Researcher: The target is the tRNA threonylcarbamoyladenosine biosynthesis protein TsaE from Candidatus Yanofskybacteria.

Target sequence: MLFGSSPLYMLRLAMIYRTKGAKETKDLAKKILNKIDRPNPKKGLVVALEGELGAGKTTFVQGLARAFKIRTKLKSPTFSLIKHYEIPQSKNFKILYHIDCYRLKDHRDLAVLGVKDILASPENIILIEWSDRIRPILPKKLIKIHIDHISQNERKLSINFY

Starting minibinder: GALRRRIRRLEAEIRRRERQNIQMHLAYLAAKRRASPRDREALRRQYRRQHRRAEARIARLQKELGLARYRLEQ

Structure prediction before any mutation:
Amino acid sequence: MLFGSSPLYMLRLAMIYRTKGAKETKDLAKKILNKIDRPNPKKGLVVALEGELGAGKTTFVQGLARAFKIRTKLKSPTFSLIKHYEIPQSKNFKILYHIDCYRLKDHRDLAVLGVKDILASPENIILIEWSDRIRPILPKKLIKIHIDHISQNERKLSINFY
Amino acid sequence: GALRRRIRRLEAEIRRRERQNIQMHLAYLAAKRRASPRDREALRRQYRRQHRRAEARIARLQKELGLARYRLEQ
């Protein structure tokens, strides 16, 4: 047992960052990689990305993919639902899944795709944009990143470990 | 109209192919886990070819969808 009772574990500190543009948002993803890239026993690690359209969710995902040394350029999907990327020479994760729920009606659109198998494998890190659309199938333990506009170029990223 | 129906058809086709690609990926992972080290390389090469072709098909459909949406805005 690493940290004792559930109440103490539920008091995890939020990390707050400010960025001034896309480059800084990508650099932030690289900076915090070691806090994200940790073993998640028994289940895949979900990183839920929240924020308004254009807040920087995909930019952060691009930064994190680059930090994992994924060579394939990750593009913002206009209509894509799920894409996967092999992580070269991984320590904790072998596959990064990028899911964009923007155009989903609800979680049932993903259930028929076998997404629960993806969520169940500890070899997977799963980055989910617009994750509230699929809340019933999200694990209770996840990383939540909320991105707020402060100004046209400035963003606030709130990172919570659940 | 005809253009809106084409857009809906393209959207549905893209969704169907994304579902198929995810199922192919999961099947590949299951096959790789059971395979010998020698067979894993052949499986990986086969999967990479299939994946590349599947992604190319979706990319062509996405381009077609983009053009259809542009025409609708005219």
């Amino acid at each position: 047992m690493l940290f004792g009772s559930s109440p103490l574990y539920m008091l995890r500190l939020a990390m707050i960052y400010r960025t001034k543009g896309a480059k800084e948002t990508k650099d932030l993803a690289k900076k915090i990689l070691n806090k994200i890239d940790r073993p998640n026993p028994k289940k895949g690690l979900v990183v839920a990305l929240e924020g308004e359209l254009g807040a920087g969710k995909t930019t952060f995902v691009q930064g994190l993919a680059r930090a994992f040394k994924i060579r394939t350029k990750l593009k913002s999907p206009t209509f894509s639902l799920i894409k996967h990327y092999e992580i070269p020479q991984s320590k904790n994760f072998k596959i990064l899944y990028h899911i964009d729920c923007y155009r989903l009606k609800d979680h049932r659109d993903l259930a028929v795709l076998g997404v629960k198998d993806i969520l169940a494998s500890p070899e997977n890190i799963i980055l989910i944009e617009w994750s509230d659309r699929i809340r019933p199938i999200l694990p209770k333990k996840l990383i939540k990143i909320h991105i707020d506009h402060i100004s046209q170029n400035e963003r606030k990223l709130s990172i919570n470990f659940y | 109209g005809a253009l809106r129906r084409r857009i809906r058809r393209l959207e549905a086709e893209i969704r169907r192919r994304e579902r198929q690609n995810i199922q192919m990926h999961l099947a590949y992972l299951a096959a790789k886990r059971r395979a010998s080290p020698r067979d894993r390389e052949a499986l990986r090469r086969q999967y990479r070819r299939q994946h590349r072709r599947a992604e190319a098909r979706i990319a062509r459909l996405q381009k077609e969808l983009g053009l259809a949406r542009y025409r609708l805005e005219q």

Modeller: Every structure and outcome here is computed, not measured in an assay.

Researcher: Evaluate L26N+R69L: better binder, worse binder, or equivalent?

Modeller: A worse binder, by prediction. Leu26, on the binder's first helix, grazes the target's Leu113, Gly114 and Ile118, while Arg69, on the second, sits near the target's like-charged Arg103. The mutant has no reliable placement, so I can't apportion blame. The starting design remains our template.

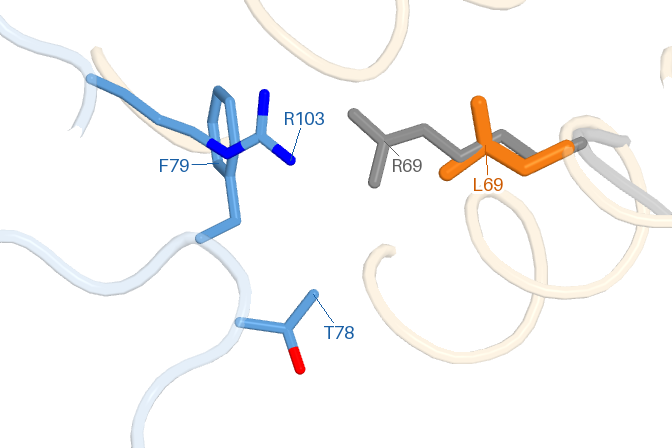
R69L, overlaid on the earlier pose near target Phe79 and Arg103, with the old side chain gray, the new orange and target residues blue. Only one of the repeated predictions is pictured each time, with dashes for its possible hydrogen bonds; the text goes by what most predictions agree on, which may be fewer bonds.

Researcher: Can I order R19V+Q62E without worrying about losing binding?

Modeller: Yes, predicted binding improves. Val19 rests against the target's Leu113 as arginine did, and a compact hydrophobe plausibly suits that greasy spot. Glu62 brushes target Ser80, where glutamine had no lasting contact, though the binder's Ile22 loses Leu113. Either edit could be responsible, and both enter the template.

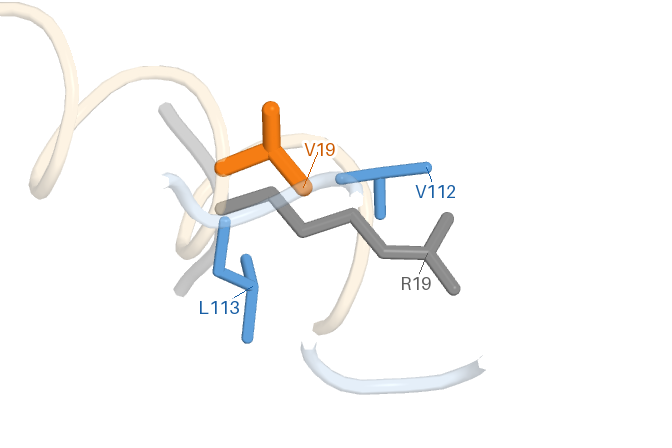
R19V beside target Val112 and Leu113.

Researcher: Is E18L+Y47S+E55D an upgrade?

Modeller: No, a large predicted downgrade, with no trustworthy pose. In the template, Glu18 hydrogen-bonds to the target's Leu81 backbone, Tyr47 to its His84, and Glu55 forms a salt bridge with its Lys83. Leucine's side chain cannot hydrogen-bond, and serine and aspartate may fall short. Any of them could matter.

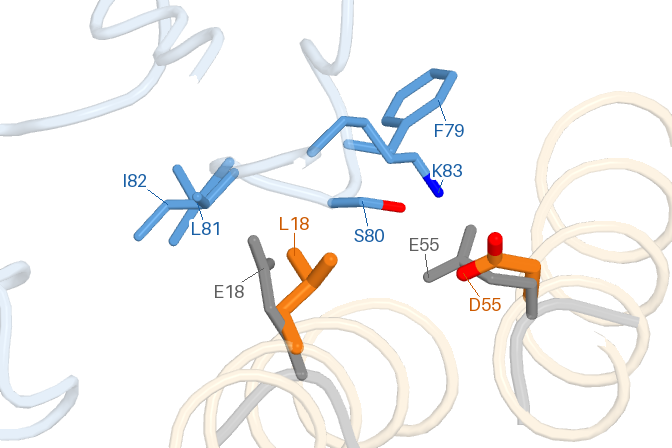
E18L and E55D, overlaid on the earlier pose along target Phe79 to Lys83.

Researcher: Briefly: E55Y and binding?

Modeller: It severely impairs predicted binding, leaving the placement uncertain. Glu55, on the second helix, both lies against the target's Lys83 and pairs with its charge. Tyrosine is bulky and neutral, so losing the salt bridge is a likely cause.

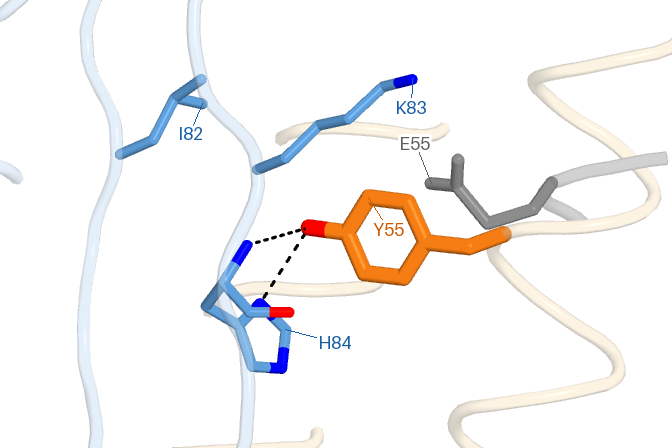
E55Y near target Ile82, Lys83 and His84.

Researcher: How does H25Q+Y47H rate: better, worse, or equivalent?

Modeller: Worse, as modelled. The binder's His25 lies against target His84 and Tyr97, hydrogen-bonding to the latter. Gln25 bonds to His84 but loses Tyr97, and His47 only skims His84, without tyrosine's hydrogen bond. New contacts from binder Ile22 to Ile118 and Glu62 to the Ser80 backbone apparently don't compensate.

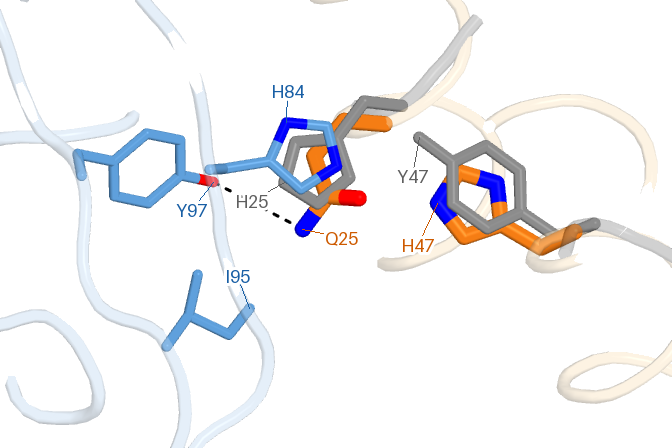
H25Q and Y47H around target His84, Ile95 and Tyr97.

Researcher: Could I order I22V+Y47F and keep binding?

Modeller: No, binding is expected to drop sharply, and no dependable pose emerges. Valine trims the side chain that meets the target's Ile82, while phenylalanine lacks the hydroxyl that bonds to its His84. Both changes are small, and their effects can't be separated.

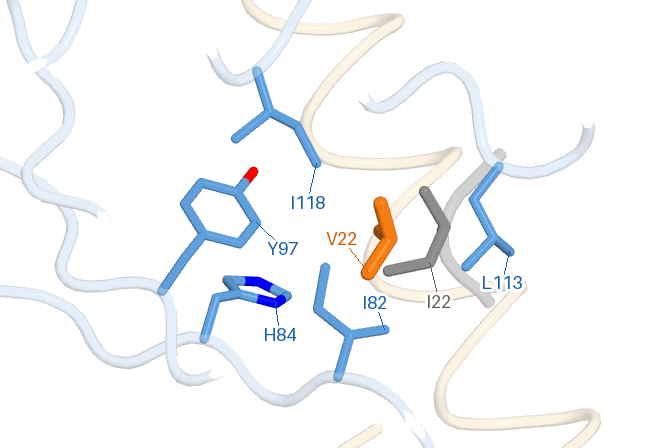
I22V among target Ile82, Tyr97, Leu113 and Ile118.

Researcher: Is H25Q alone an upgrade?

Modeller: No, a steep predicted downgrade, without a credible pose. Flexible, polar glutamine may cover the target's His84 and Tyr97 rings less well than histidine. The contacts don't explain why it fares worse alone than with Y47H.

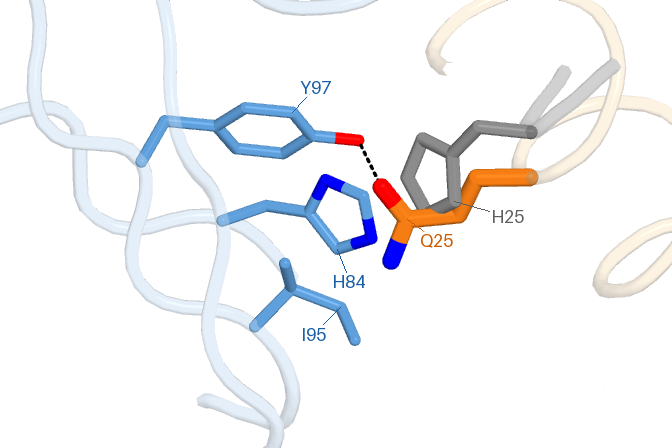
H25Q facing target His84, Ile95 and Tyr97.

Researcher: In brief, what does E55H do to binding?

Modeller: It greatly impairs it in the prediction, and the pose is unresolved. Histidine, like tyrosine, offers no negative charge to the target's Lys83, which strengthens the inference that this position needs its acid.

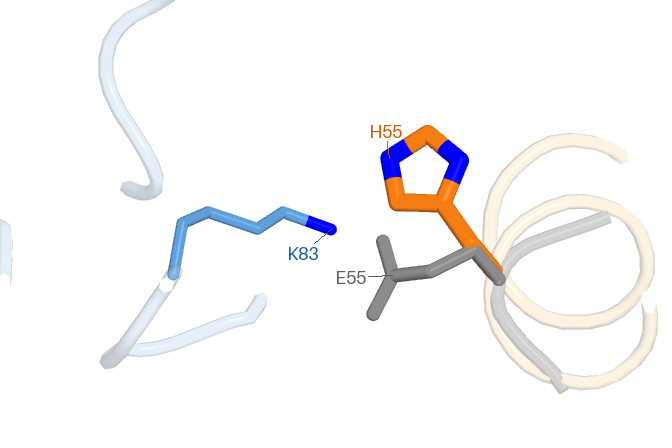
E55H, overlaid on the earlier pose beside target Lys83.

Researcher: Evaluate L29K: better, worse, or equivalent?

Modeller: A much worse binder, computationally, with no settled placement. Leu29, late in the first helix, nestles against the target's Ile95. Lysine brings a charge to that hydrophobic contact, where shedding its water is probably costly.

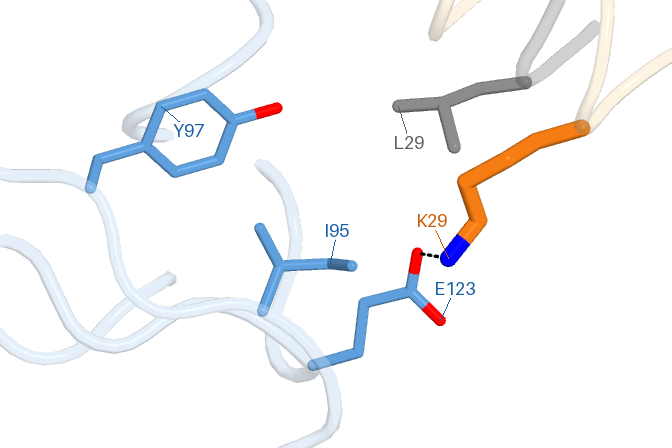
L29K near target Ile95, Tyr97 and Glu123.

Researcher: Can I order E18F+H25L+E62L without losing binding?

Modeller: No, predicted binding falls steeply and the pose is unreliable. These hydrophobes remove Glu18's hydrogen bond to the target's Leu81 backbone, His25's bond to its Tyr97, and the acid beside its Ser80. Position 18 again loses its polar group, but no single edit can be blamed.

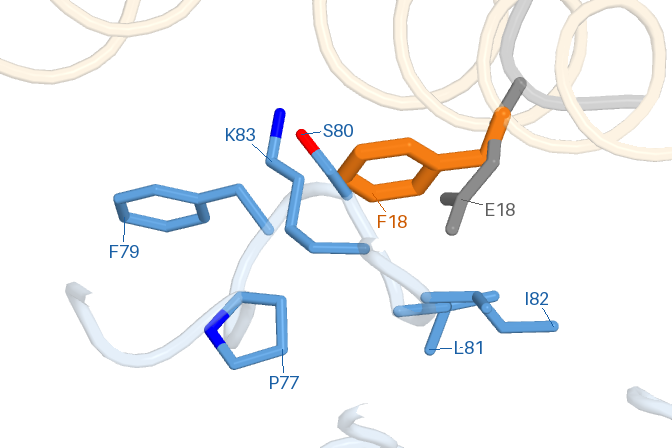
E18F, overlaid on the earlier pose near target Phe79, Ser80, Leu81 and Ile82.

Researcher: Would L26K+L29M+E62D be an upgrade?

Modeller: No, a major predicted downgrade, with no convincing pose. Lys26 puts a charge where leucine grazed the target's Leu113 and Ile118, Met29 reshapes the side chain facing its Ile95, and Asp62 shortens the reach toward its Ser80. The culprit is unclear.

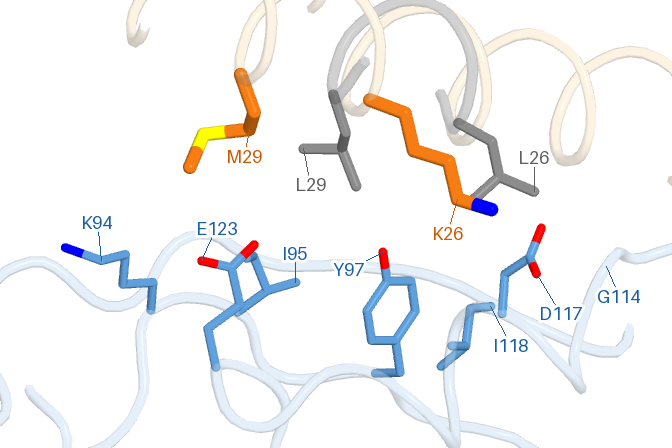
L26K and L29M near target Ile95, Gly114, Asp117 and Ile118.

Researcher: Briefly: R44Y and binding?

Modeller: It badly impairs modelled binding, and placement becomes doubtful. Arg44, on the second helix, forms a salt bridge with the target's Glu86. Tyrosine cannot, which suggests this template relies on that charge pair.

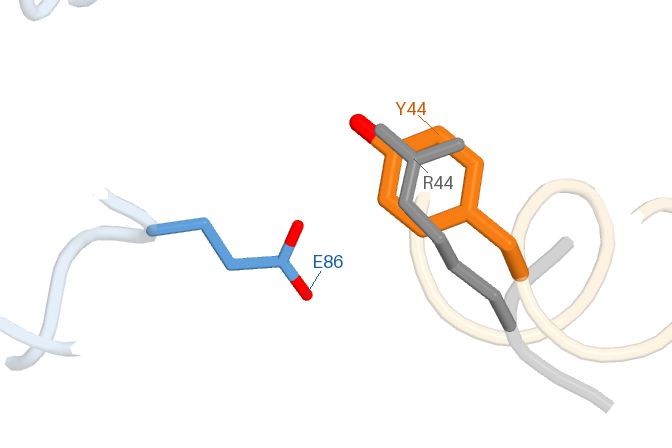
R44Y beside target Glu86.

Researcher: Is L26M+R48E+E62D better, worse, or equivalent?

Modeller: Far worse by prediction, with no firm pose. All the original residues touch the target only lightly. Glu48 might repel the target's Glu86, which arginine skirted, but changes at 26 and 62 also appeared in earlier losing mutants, so the cause stays open.

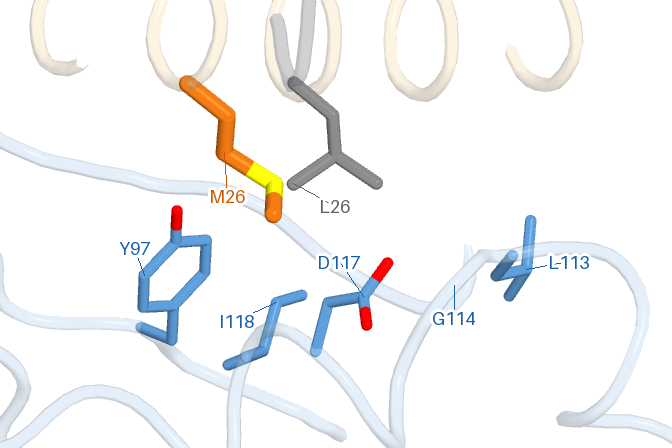
L26M near target Leu113, Gly114 and Ile118.

Researcher: Can I order H25L by itself without risking binding?

Modeller: Yes, predicted binding improves greatly. Leucine gives up the hydrogen bond to the target's Tyr97, yet still lies against that ring and His84, and now reaches Ile95. Elsewhere, binder Ile14 gains target Ser80, and Arg15 gains Val112 and Leu113. Given glutamine's result, I infer that this site rewards hydrophobic coverage over hydrogen bonding. The earlier loss with H25L therefore probably came from its companions, E18F or E62L. Leu25 joins the template.

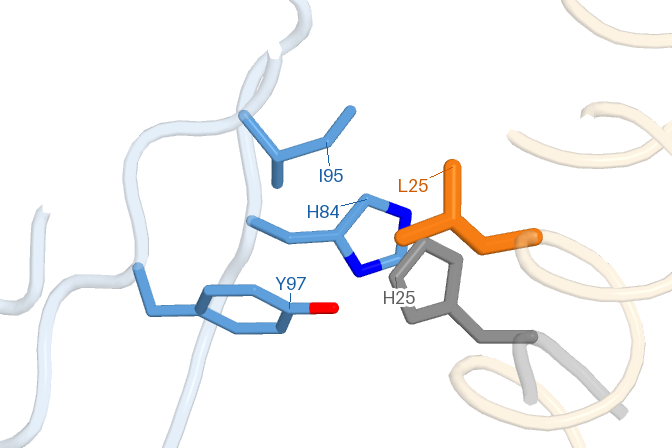
H25L against target His84, Ile95 and Tyr97.

Researcher: Is L67R an upgrade?

Modeller: No, more of a sidegrade in the prediction. Neither residue makes lasting target contact from this spot on the second helix, which may be why the charge is tolerated. The template keeps leucine.

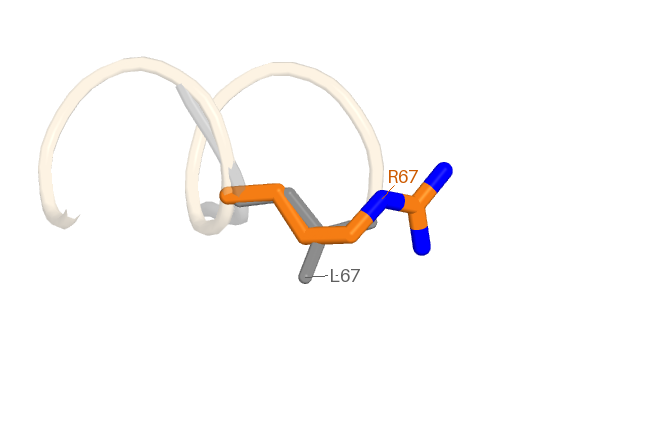
L67R, with no target residue close enough to draw.

Researcher: In short, N21S+L29M+E41R and binding?

Modeller: It improves predicted binding. Asn21 only brushed the target's His84, whereas Ser21 hydrogen-bonds to it through both backbone and side chain. Met29 keeps target Ile95 and extends to Glu86 and Lys94, perhaps because it is longer and flexible. Position 41 stays out of steady contact. The binder's Arg33 gains a salt bridge to Glu123, and its Arg15 bonds to the Phe79 backbone, though some packing, including Arg15 against Val112, disappears. No edit is isolated, and all three enter the template.

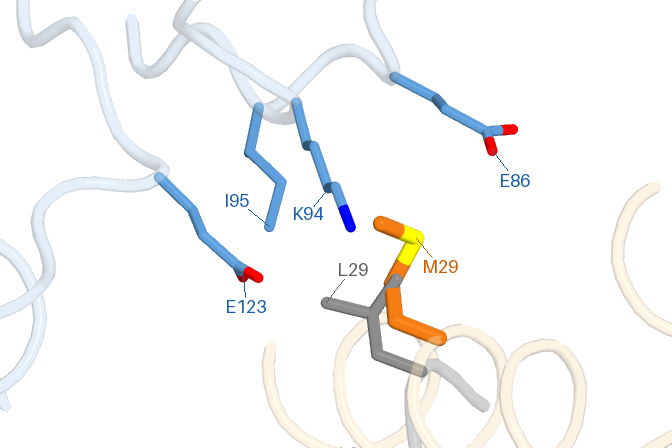
L29M among target Glu86, Lys94, Ile95 and Glu123.

Researcher: Evaluate V19L: better, worse, or equivalent?

Modeller: Equivalent, as computed. Valine now touches the target's Val112 and Leu113, while leucine keeps only Leu113, and binder Arg69 comes near the like-charged Lys105. Either hydrophobe seems adequate, and valine stays.

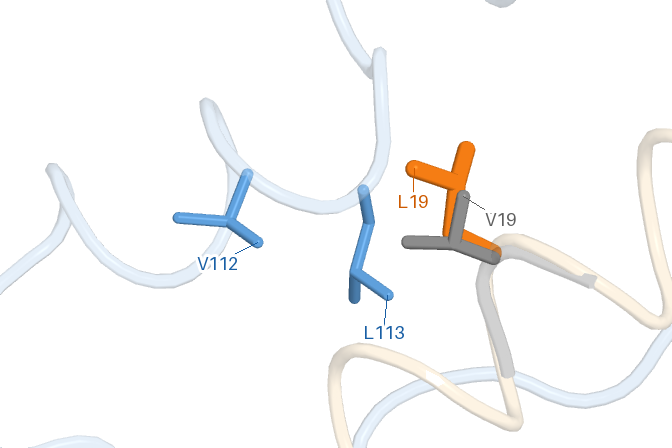
V19L beside target Val112 and Leu113.

Researcher: Can I order V19L+E64Q without giving up binding?

Modeller: Yes, binding is predicted to hold steady. Leu19 again meets the target's Leu113 but not Val112, and position 64, on the second helix, has no persistent contact as either residue. The template is unchanged.

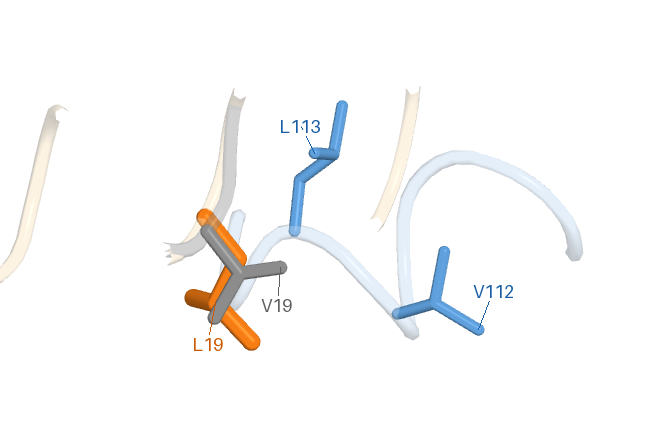
V19L, from the double mutant, near target Val112 and Leu113.

Researcher: Which design comes out best?

Modeller: The one carrying R19V+N21S+H25L+L29M+E41R+Q62E. Its interface is confidently modelled, and its predicted binding is far better than the starting design's.

Final sequence: GALRRRIRRLEAEIRRREVQSIQMLLAYMAAKRRASPRDRRALRRQYRRQHRRAEARIARLEKELGLARYRLEQ

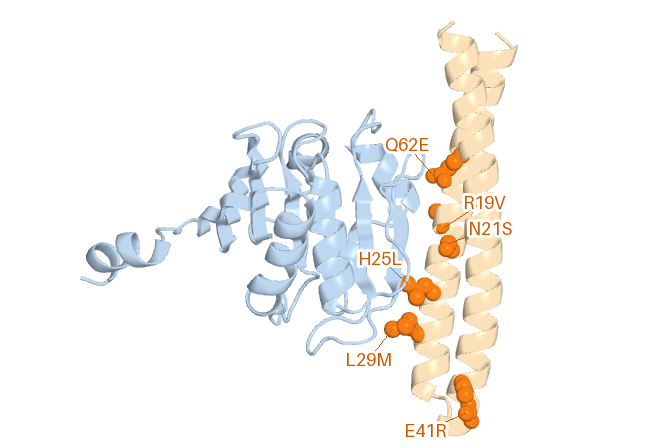
The final complex, with the target pale blue, the binder pale orange and side chains changed from the start as orange spheres.

Researcher: What does this target want from a binder?

Modeller: The predictions favor hydrophobic side chains along the binder's first helix: valine or leucine at 19 against target Leu113, isoleucine at 22 against Ile82 and Tyr97, leucine at 25 against His84 and Ile95, and methionine or leucine at 29 against Ile95. Leucine at 25 is the clearest individual gain.

They also favor polar partners around that patch, above all Glu55 for the target's Lys83. Binder Arg15, Glu18 and Glu62 hydrogen-bond to the target backbone from Phe79 to Ile82, and Ser21 bonds to His84, though none is tested alone. Positive residues suit the target's acids: binder Arg44 pairs with Glu86 in an earlier template, while in the final model Lys32 does so and Arg33 pairs with Glu123.

The predictions argue against glutamine at 25, lysine at 29, tyrosine at 44 and neutral rings at 55. Replacing Glu18, Leu26 or Tyr47 looks risky too, though that evidence comes only from combined edits.